Engineer: The target is thymidylate kinase, with this sequence: MQGKFIVFEGIDKAGKRTQAKMLCSHLRKKGLNVIYTEEPSPKNEIGKFIKQWLSGKFEIESGEAITLLYAADRFEHLKREIEPALEKGTHVICDRYFYSTIAYESAIFGVSQEWIRKMHEKARKPDLVIFIDISPEISLARKRERPDDRLEKVELLKKVREAYLKLANEEKFFVLDGNRSKEEIFNDVKKILETLLMKR

The starting nanobody, numbered sequentially along the chain, is: QVQLQESGGGLVQAGGSLRLSCAASGSTVSILTMGWYRQAPGKQRELVAVIRPAMTVYADSVKGRFTISRDNAKNTVYLQMDSLRPEDTAVYYCNARRYPPSEEDYWGQGTQVTVSS

Modelled complex:
């Protein structure tokens, strides 16, 4: 029996990493084989290159170029880590997937969401997507940033959040309120996973 | 390095119009977060307008009167200021930031806008 492919999505500081790691620990205590992973992948050179760009080491002028890099990292990540684990019956909990690319690169660079969907038509579909929803104001407060440009950052994150909410409706994500304690959110995560695991 | 050069400031009567220009070099305006800020005497610098590849943002005090735009071929950002009021009097600064954000903002030298009553 193949493992389940579980994706966490959300804007910055929504609590995705915390919940994904709590879920890994929970499933391991139940005797299941599970791995945590993330995108961009820290284990391949394309993902490392993207992380250098994210840290400000160099410029890339084309939103399409950045989008293609994320997709390239993702297909390597699928081939090298995600798909082999799933085939061995290991569950995969992934922090971000191509829904992040749709939401962020369209909001930041205006890259066509339809084009991003088409470039991922051969990407493995998750069995489950959990979207942890927070407001842009909560996200920025958790970052402890105090820039003169707070208004612009709020509006950008509003666009990203709106894209996620549209995806959640179209792709039938489970939507959780991220403005709660990590334990309260995790109780809902557990209930969702019980539903998935009981189905197969 | 990004360098910014503003122009287009001056003296104008209330109700009039001005267009500010910000010519950029060292990077392209099409991928930067470009903005206009202003500082009146004795006041803190405040955001006027920001343009990103896929959105624009305006301060409430200028909505409907000011328009930010860019011309990628000229690598220039504009602020069209219509229906000017005396309270719009300030030094206007062009600002650029990279995405992803870095510690470096880039600022122009400023251009004076004076609106007489």
């Amino acid at each position: 029996m193949q493992g389940k492919f579980i994706v966490f999505e959300g804007i910055d500081k929504a609590g995705k990493r915390t919940q994904a790691k709590m879920l890994c620990s929970h499933l391991r205590k139940k005797g299941l084989n599970v791995i945590y992973t993330e995108e961009p992948s820290p284990k391949n050179e394309i993902g490392k290159f993207i992380k250098q760009w994210l840290s400000g080491k160099f410029e890339i002028e084309s939103g399409e170029a950045i989008t293609l890099l994320y997709a390239a990292d993702r297909f390597e990540h699928l081939k090298r880590e995600i798909e082999p684990a799933l085939e061995k019956g290991t569950h995969v909990i992934c922090d971000r997937y191509f829904y992040s690319t749709i939401a962020y690169e369209s909001a930041i660079f205006g890259v066509s969401q339809e084009w991003i969907r088409k470039m991922h038509e051969k990407a493995r579909k998750p069995d489950l997507v959990i979207f942890i929803d927070i407001s842009p104001e909560i996200s920025l407060a958790r970052k402890r940033e105090r820039p003169d440009d707070r208004l612009e950052k709020v509006e950008l994150l509003k666009k990203v959040r709106e894209a996620y909410l549209k995806l959640a409706n179209e792709e039938k994500f489970f939507v959780l309120d991220g403005n709660r304690s990590k334990e309260e959110i995790f109780n809902d995560v557990k209930k969702i996973l019980e539903t998935l695991l009981m189905k197969r | 390095q990004v360098q910014l050069q503003e122009s287009g400031g001056g003296l104008v009567q209330a109700g009039g119009s001005l267009r500010l220009s910000c010519a950029a070099s060292g990077s392209t305006v099409s991928i930067l977060t470009m903005g206009w800020y202003r500082q009146a005497p004795g006041k803190q610098r405040e955001l006027v307008a920001v343009i990103r590849p896929a959105m624009t943002v305006y301060a409430d005090s200028v909505k409907g009167r000011f328009t930010i735009s860019r011309d990628n071929a000229k690598n220039t950002v504009y602020l069209q200021m219509d229906s000017l009021r005396p309270e719009d009097t300030a030094v206007y600064y062009c600002n650029a930031r990279r995405y992803p954000p870095s510690e470096e903002d880039y600022w122009g030298q400023g251009t004076q806008v004076t609106v007489s009553s």

Analyst: The structures and all effects on binding come from computer predictions, not measurements.

Engineer: What does V57H/R98K do to the starting design?

Analyst: It is predicted to be strongly deleterious. In the parent, V57 in CDR2 rests against the target's helical residues L151 and E155, while R98 in CDR3 forms a salt bridge with E59 in a target loop. The new design has no reliable pose. Histidine is bulkier and more polar than valine, and lysine keeps the charge but changes its reach, so either could be responsible. The starting design remains the parent.

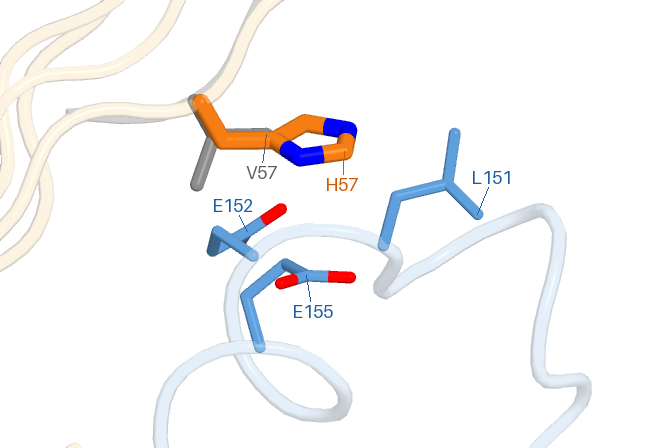
V57H beside target L151, E152 and E155, with the old side chain in gray, the new one in orange and target residues in blue. The close-ups each come from a single predicted structure, whose polar contacts are dashed; the description keeps to bonds found in a majority of the models.

Engineer: How does R52Y/R97L fare?

Analyst: The pair is predicted to be highly deleterious and is dropped. Both arginines, R52 in CDR2 and R97 in CDR3, form salt bridges with target E152. R52 also lies against target L156, and R97 makes another bridge to target D149. Tyrosine and leucine leave this acidic patch without either positive partner, which plausibly explains why the design cannot be placed with confidence.

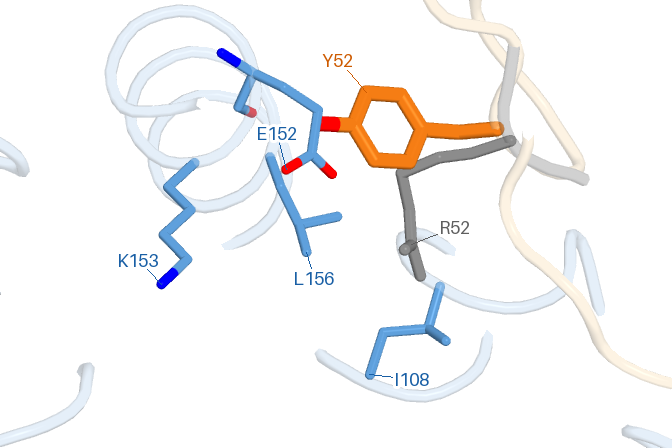
R52Y laid onto the parent's pose, near target I108, E152, K153 and L156.

Engineer: What about S30G, in CDR1?

Analyst: That substitution is predicted to be neutral. Neither serine nor glycine makes a consistent contact with the target, so removing the small side chain seems to cost little and offer little. The parent keeps its serine.

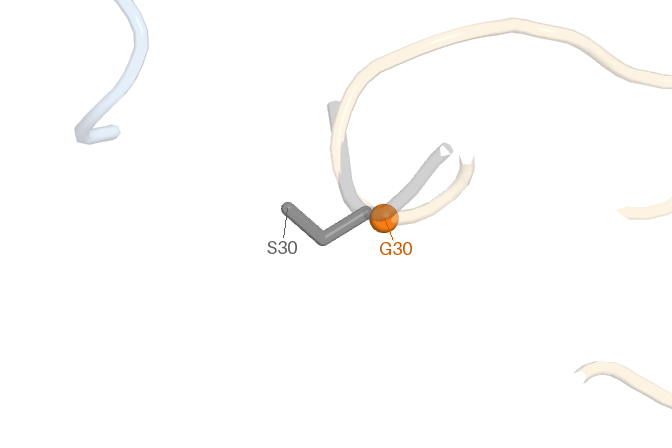
S30G, with no target residue close enough to be drawn.

Engineer: And R52L/M55L, both in CDR2?

Analyst: Together they are predicted to be deleterious, so neither is kept. The parent's M55 lies along a target helix, touching E152, E155, L156 and K159, and R52 supplies a salt bridge to E152. With two leucines, the pose becomes uncertain. M55L preserves hydrophobic character whereas R52L removes a charge, making the latter the likelier cause, though this design does not separate them.

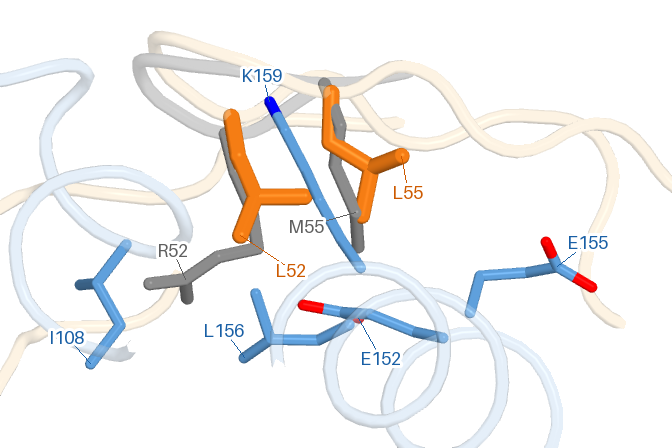
M55L and R52L with target I108, E152, E155, L156 and K159.

Engineer: What happens with I31R/P53T/P100V?

Analyst: The combination is predicted to be severely deleterious and is discarded. In the parent, I31 in CDR1 touches target E61, P53 in CDR2 sits against target F109, and P100 in CDR3 meets target W53 and L54. Arginine might seem a good partner for E61, but no dependable pose emerges to show such a pairing. Prolines both restrict the backbone and offer a compact nonpolar surface, so replacing two may disturb loop shape as well as packing.

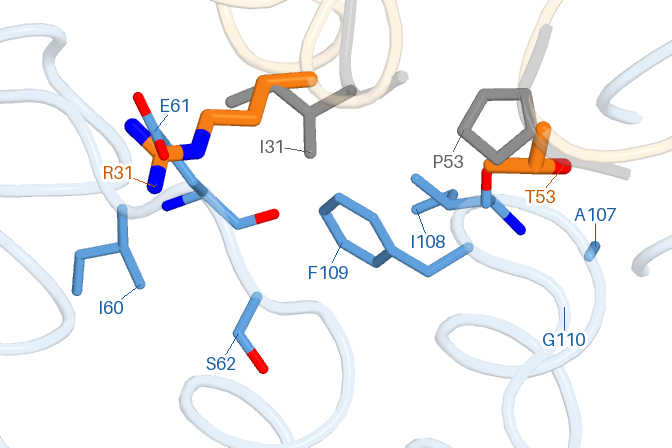
I31R and P53T laid onto the parent's pose, with target residues including E61, I108 and F109.

Engineer: How about M55V/R97K?

Analyst: This design is predicted to be deleterious, and the parent stays. Its placement on the target is unclear. Valine is shorter than methionine and branches near the backbone, so it may not reach as far along the target helix around E155 and L156. Lysine remains positive, but lacks the broad guanidinium group with which R97 engages both target D149 and E152. Either change could account for the loss.

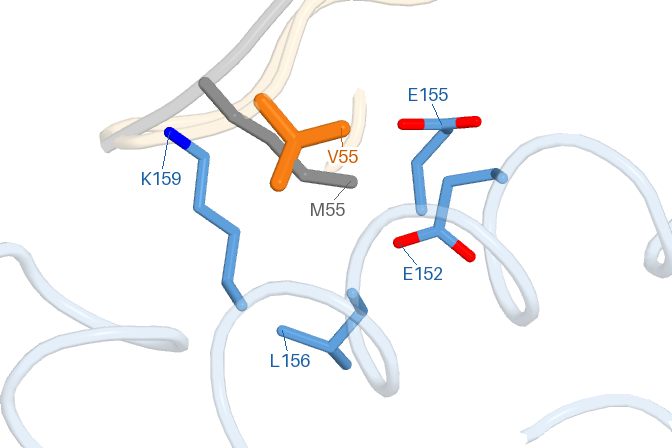
M55V next to target E152, E155, L156 and K159.

Engineer: What comes of I31V/P53A/P100S?

Analyst: These substitutions are predicted to be strongly deleterious as a set, and are not retained. Each trims nonpolar surface from a residue that touches the target: I31 at target E61, P53 at target F109, and P100 at target W53 and L54. No trustworthy pose results. The same three positions have now changed to two different sets of residues with a similar outcome, though we cannot tell which position matters most.

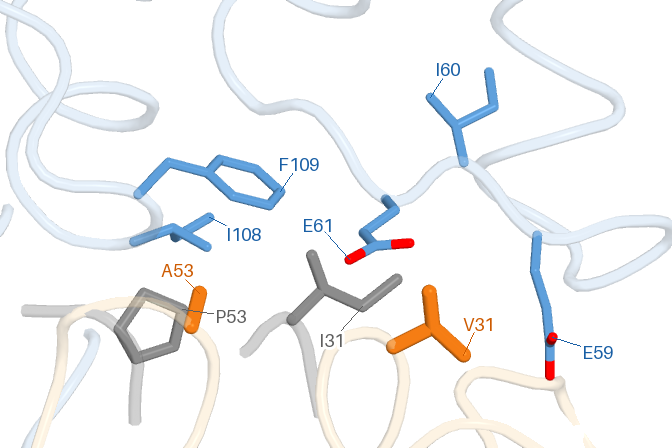
I31V and P53A with target E59, I60, E61, I108 and F109.

Engineer: And S27R/R52K/R98Q?

Analyst: The trio is predicted to be deleterious, leaving the parent unchanged. S27 in CDR1 only grazes target E59, and without a well-defined pose there is no evidence that arginine pairs with it. Glutamine at 98 removes the charge that did pair with E59, while lysine at 52 offers target E152 a differently shaped partner. Weakened salt bridges are one possible explanation.

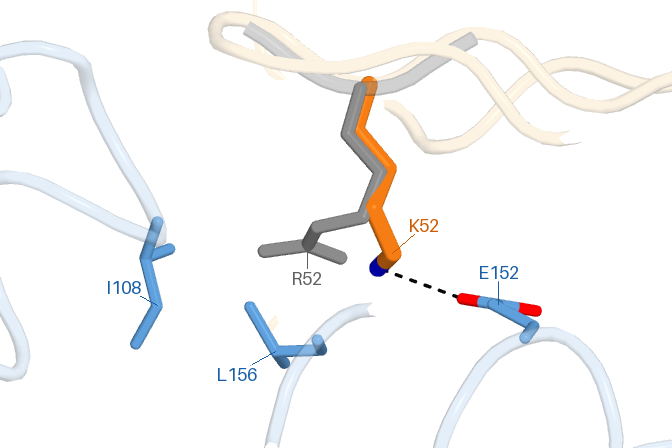
R52K near target I108, E152 and L156.

Engineer: What is the prediction for V50L/R97N/R98I?

Analyst: It is predicted to be very deleterious and is set aside. The two CDR3 arginines become uncharged, giving up their salt bridges to target D149, E152 and E59. In CDR2, V50 already touches target E152, so a larger leucine could crowd it. The pose is too uncertain to distinguish lost charge from crowding.

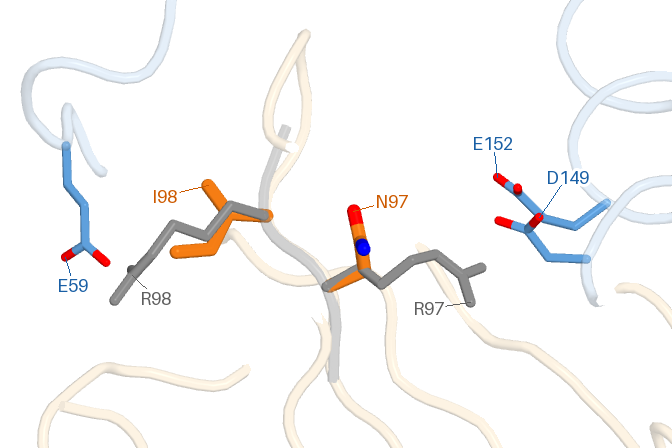
R98I and R97N laid onto the parent's pose, with target E59, D149 and E152.

Engineer: What does P53L do by itself?

Analyst: Even alone, it is predicted to be strongly deleterious, so the proline stays. The binder's P53 rests on target F109, and with leucine the design no longer docks convincingly. Leucine is hydrophobic too, so a greasy side chain is apparently not enough. The compact ring, or the bend it imposes on CDR2, probably matters. That would also fit the designs carrying threonine and alanine here.

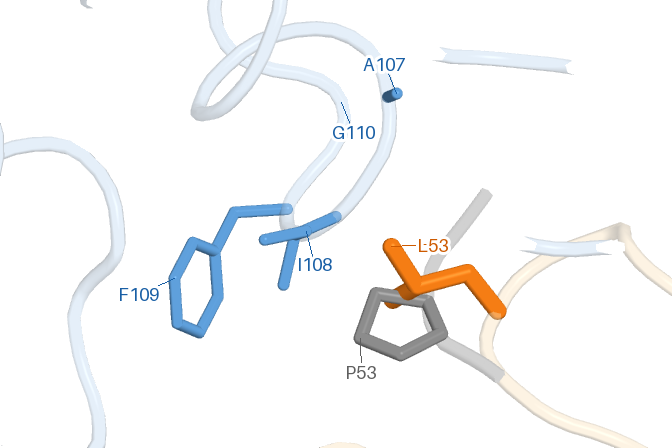
P53L beside target A107, I108, F109 and G110.

Engineer: How does M55L/S102E/D105H compare?

Analyst: It is predicted to be beneficial and becomes the new parent. L55 keeps methionine's contacts with target E155 and L156, but not those with E152 and K159. In CDR3, neither S102 nor D105 had a stable contact. Now E102 forms a salt bridge with target K153, and H105 donates or accepts a hydrogen bond at target D149.

There are possible costs, since E102 sits near the target's negative E152, and the binder's R97 is now near the positive K153. The new polar contacts may outweigh these, but no substitution can be credited alone. Leucine at 55 is evidently tolerated here, which strengthens the suspicion that R52L was the problem in R52L/M55L.

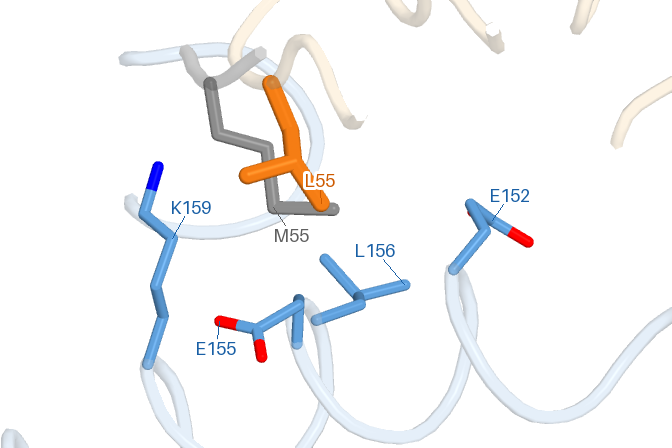
M55L with target E152, E155, L156 and K159.

Engineer: What does S30G do in this parent?

Analyst: Again it is predicted to be neutral. Position 30 has no persistent contact with the target as either serine or glycine, and the substitution is not carried forward.

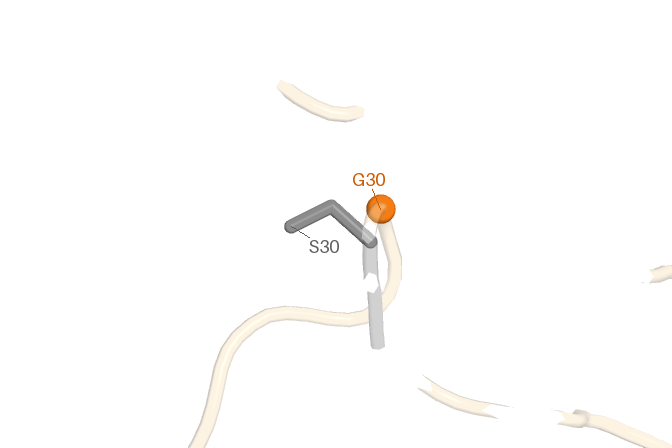
S30G in the updated parent, with no target residue near enough to be drawn.

Engineer: And V29E/E103D?

Analyst: This pair is predicted to be beneficial, and both substitutions enter the parent. Neither position had a regular contact before. Now E29 in CDR1 lies against target E61, and D103 in CDR3 just brushes target R146.

Other binder contacts shift too. S30 meets target E59, L32 meets target F109, and framework Y37 meets target D148. Meanwhile, S27 loses a hydrogen bond to target E59, I31 leaves target E61, and framework L47 leaves target L151. Putting one glutamate beside another is not an obvious gain, so the direct contacts explain little. A resettling of CDR1 may contribute.

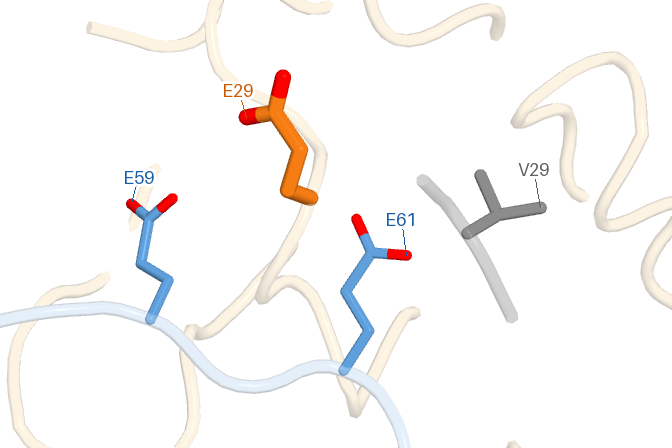
V29E near target E59 and E61, with the old binder laid onto the new pose.

Engineer: What about L32F/P100S?

Analyst: The design is predicted to be strongly deleterious, and the parent stands. In CDR1, F32 keeps leucine's contact with target F109 and adds I108. However, where P100 nestled against target W53 and L54, serine only skims target L54, S55 and G56.

Elsewhere in the binder, E102 loses its salt bridge to target K153, along with its proximity to E152, and R52 stops packing against target E152. R98 gains packing on target E59, but D103 also approaches that acid, bringing like charges together. Losing the proline may loosen CDR3, consistent with the other designs that replaced it, although F32 could share the blame.

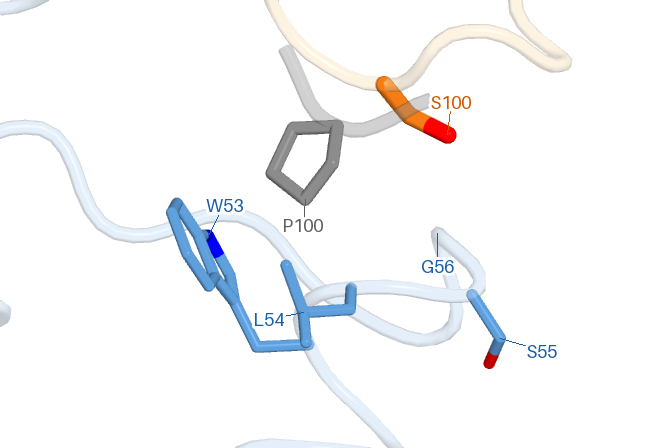
P100S with target W53, L54, S55 and G56.

Engineer: What is the effect of T33I?

Analyst: It is predicted to be beneficial, and this design takes over as the parent. Threonine and isoleucine at this CDR1 position both make only glancing contact with target E152, so the local contacts do not explain the gain. Elsewhere, the binder's L47 returns to target L151 and E102 packs against target K153. Y37 leaves target D148, R52 loses packing on target E152, and R98 loses its salt bridge to target E59. Isoleucine may act indirectly, by adjusting how the neighboring loops sit.

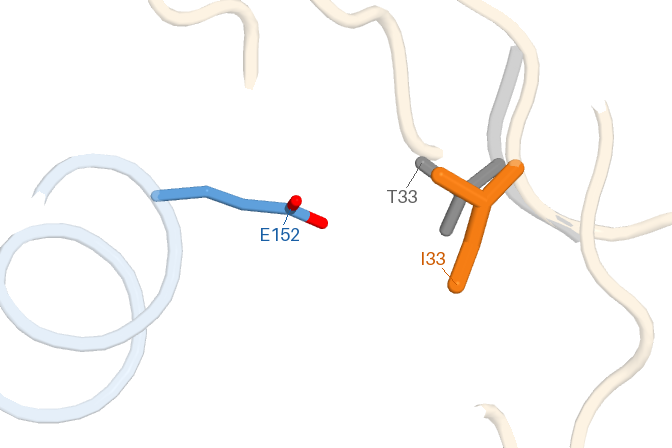
T33I beside target E152.

Engineer: Which design is best overall?

Analyst: The one carrying V29E/T33I/M55L/S102E/E103D/D105H. It is predicted to be a large improvement on the start, with a confidently modelled interface. Its sequence is: QVQLQESGGGLVQAGGSLRLSCAASGSTESILIMGWYRQAPGKQRELVAVIRPALTVYADSVKGRFTISRDNAKNTVYLQMDSLRPEDTAVYYCNARRYPPEDEHYWGQGTQVTVSS

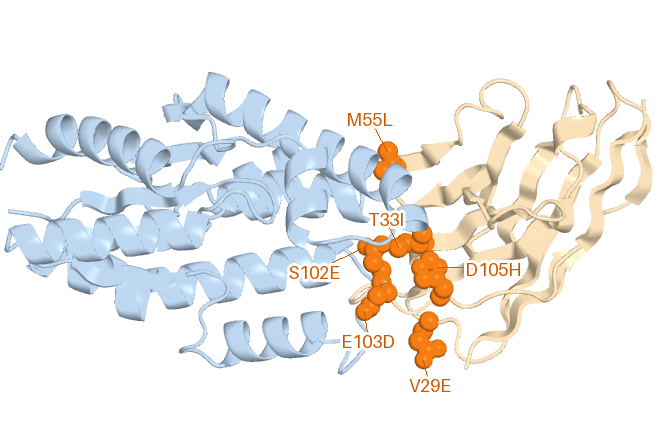
The whole final complex, with the target in pale blue, the binder in pale orange and the side chains that differ from the start as orange spheres.

Engineer: So what does this target want from a binder?

Analyst: The predictions favor charge matching around target E152 and K153. Binder arginines at 52 and 97 bridge to E152, while a glutamate at 102 pairs with K153. Beside them, medium-sized nonpolar residues, L47, V50, L55 and V57, cover the target's L151, E152, E155 and L156.

The target's hydrophobic W53, L54, I108 and F109 are met by the binder's L32, P53, Y99 and P100. The evidence for proline at 53 is the most direct, whereas Y99 was never varied. In CDR1, E29 and S30 lie against the target loop bearing E59 and E61, and isoleucine is favored over threonine at 33.

The predictions argue against replacing either proline, or exchanging R52 or R97 even for lysine, though all of that evidence except P53L comes from combined substitutions. They do not require every salt bridge to survive, since the best design does without the one from R98 to target E59.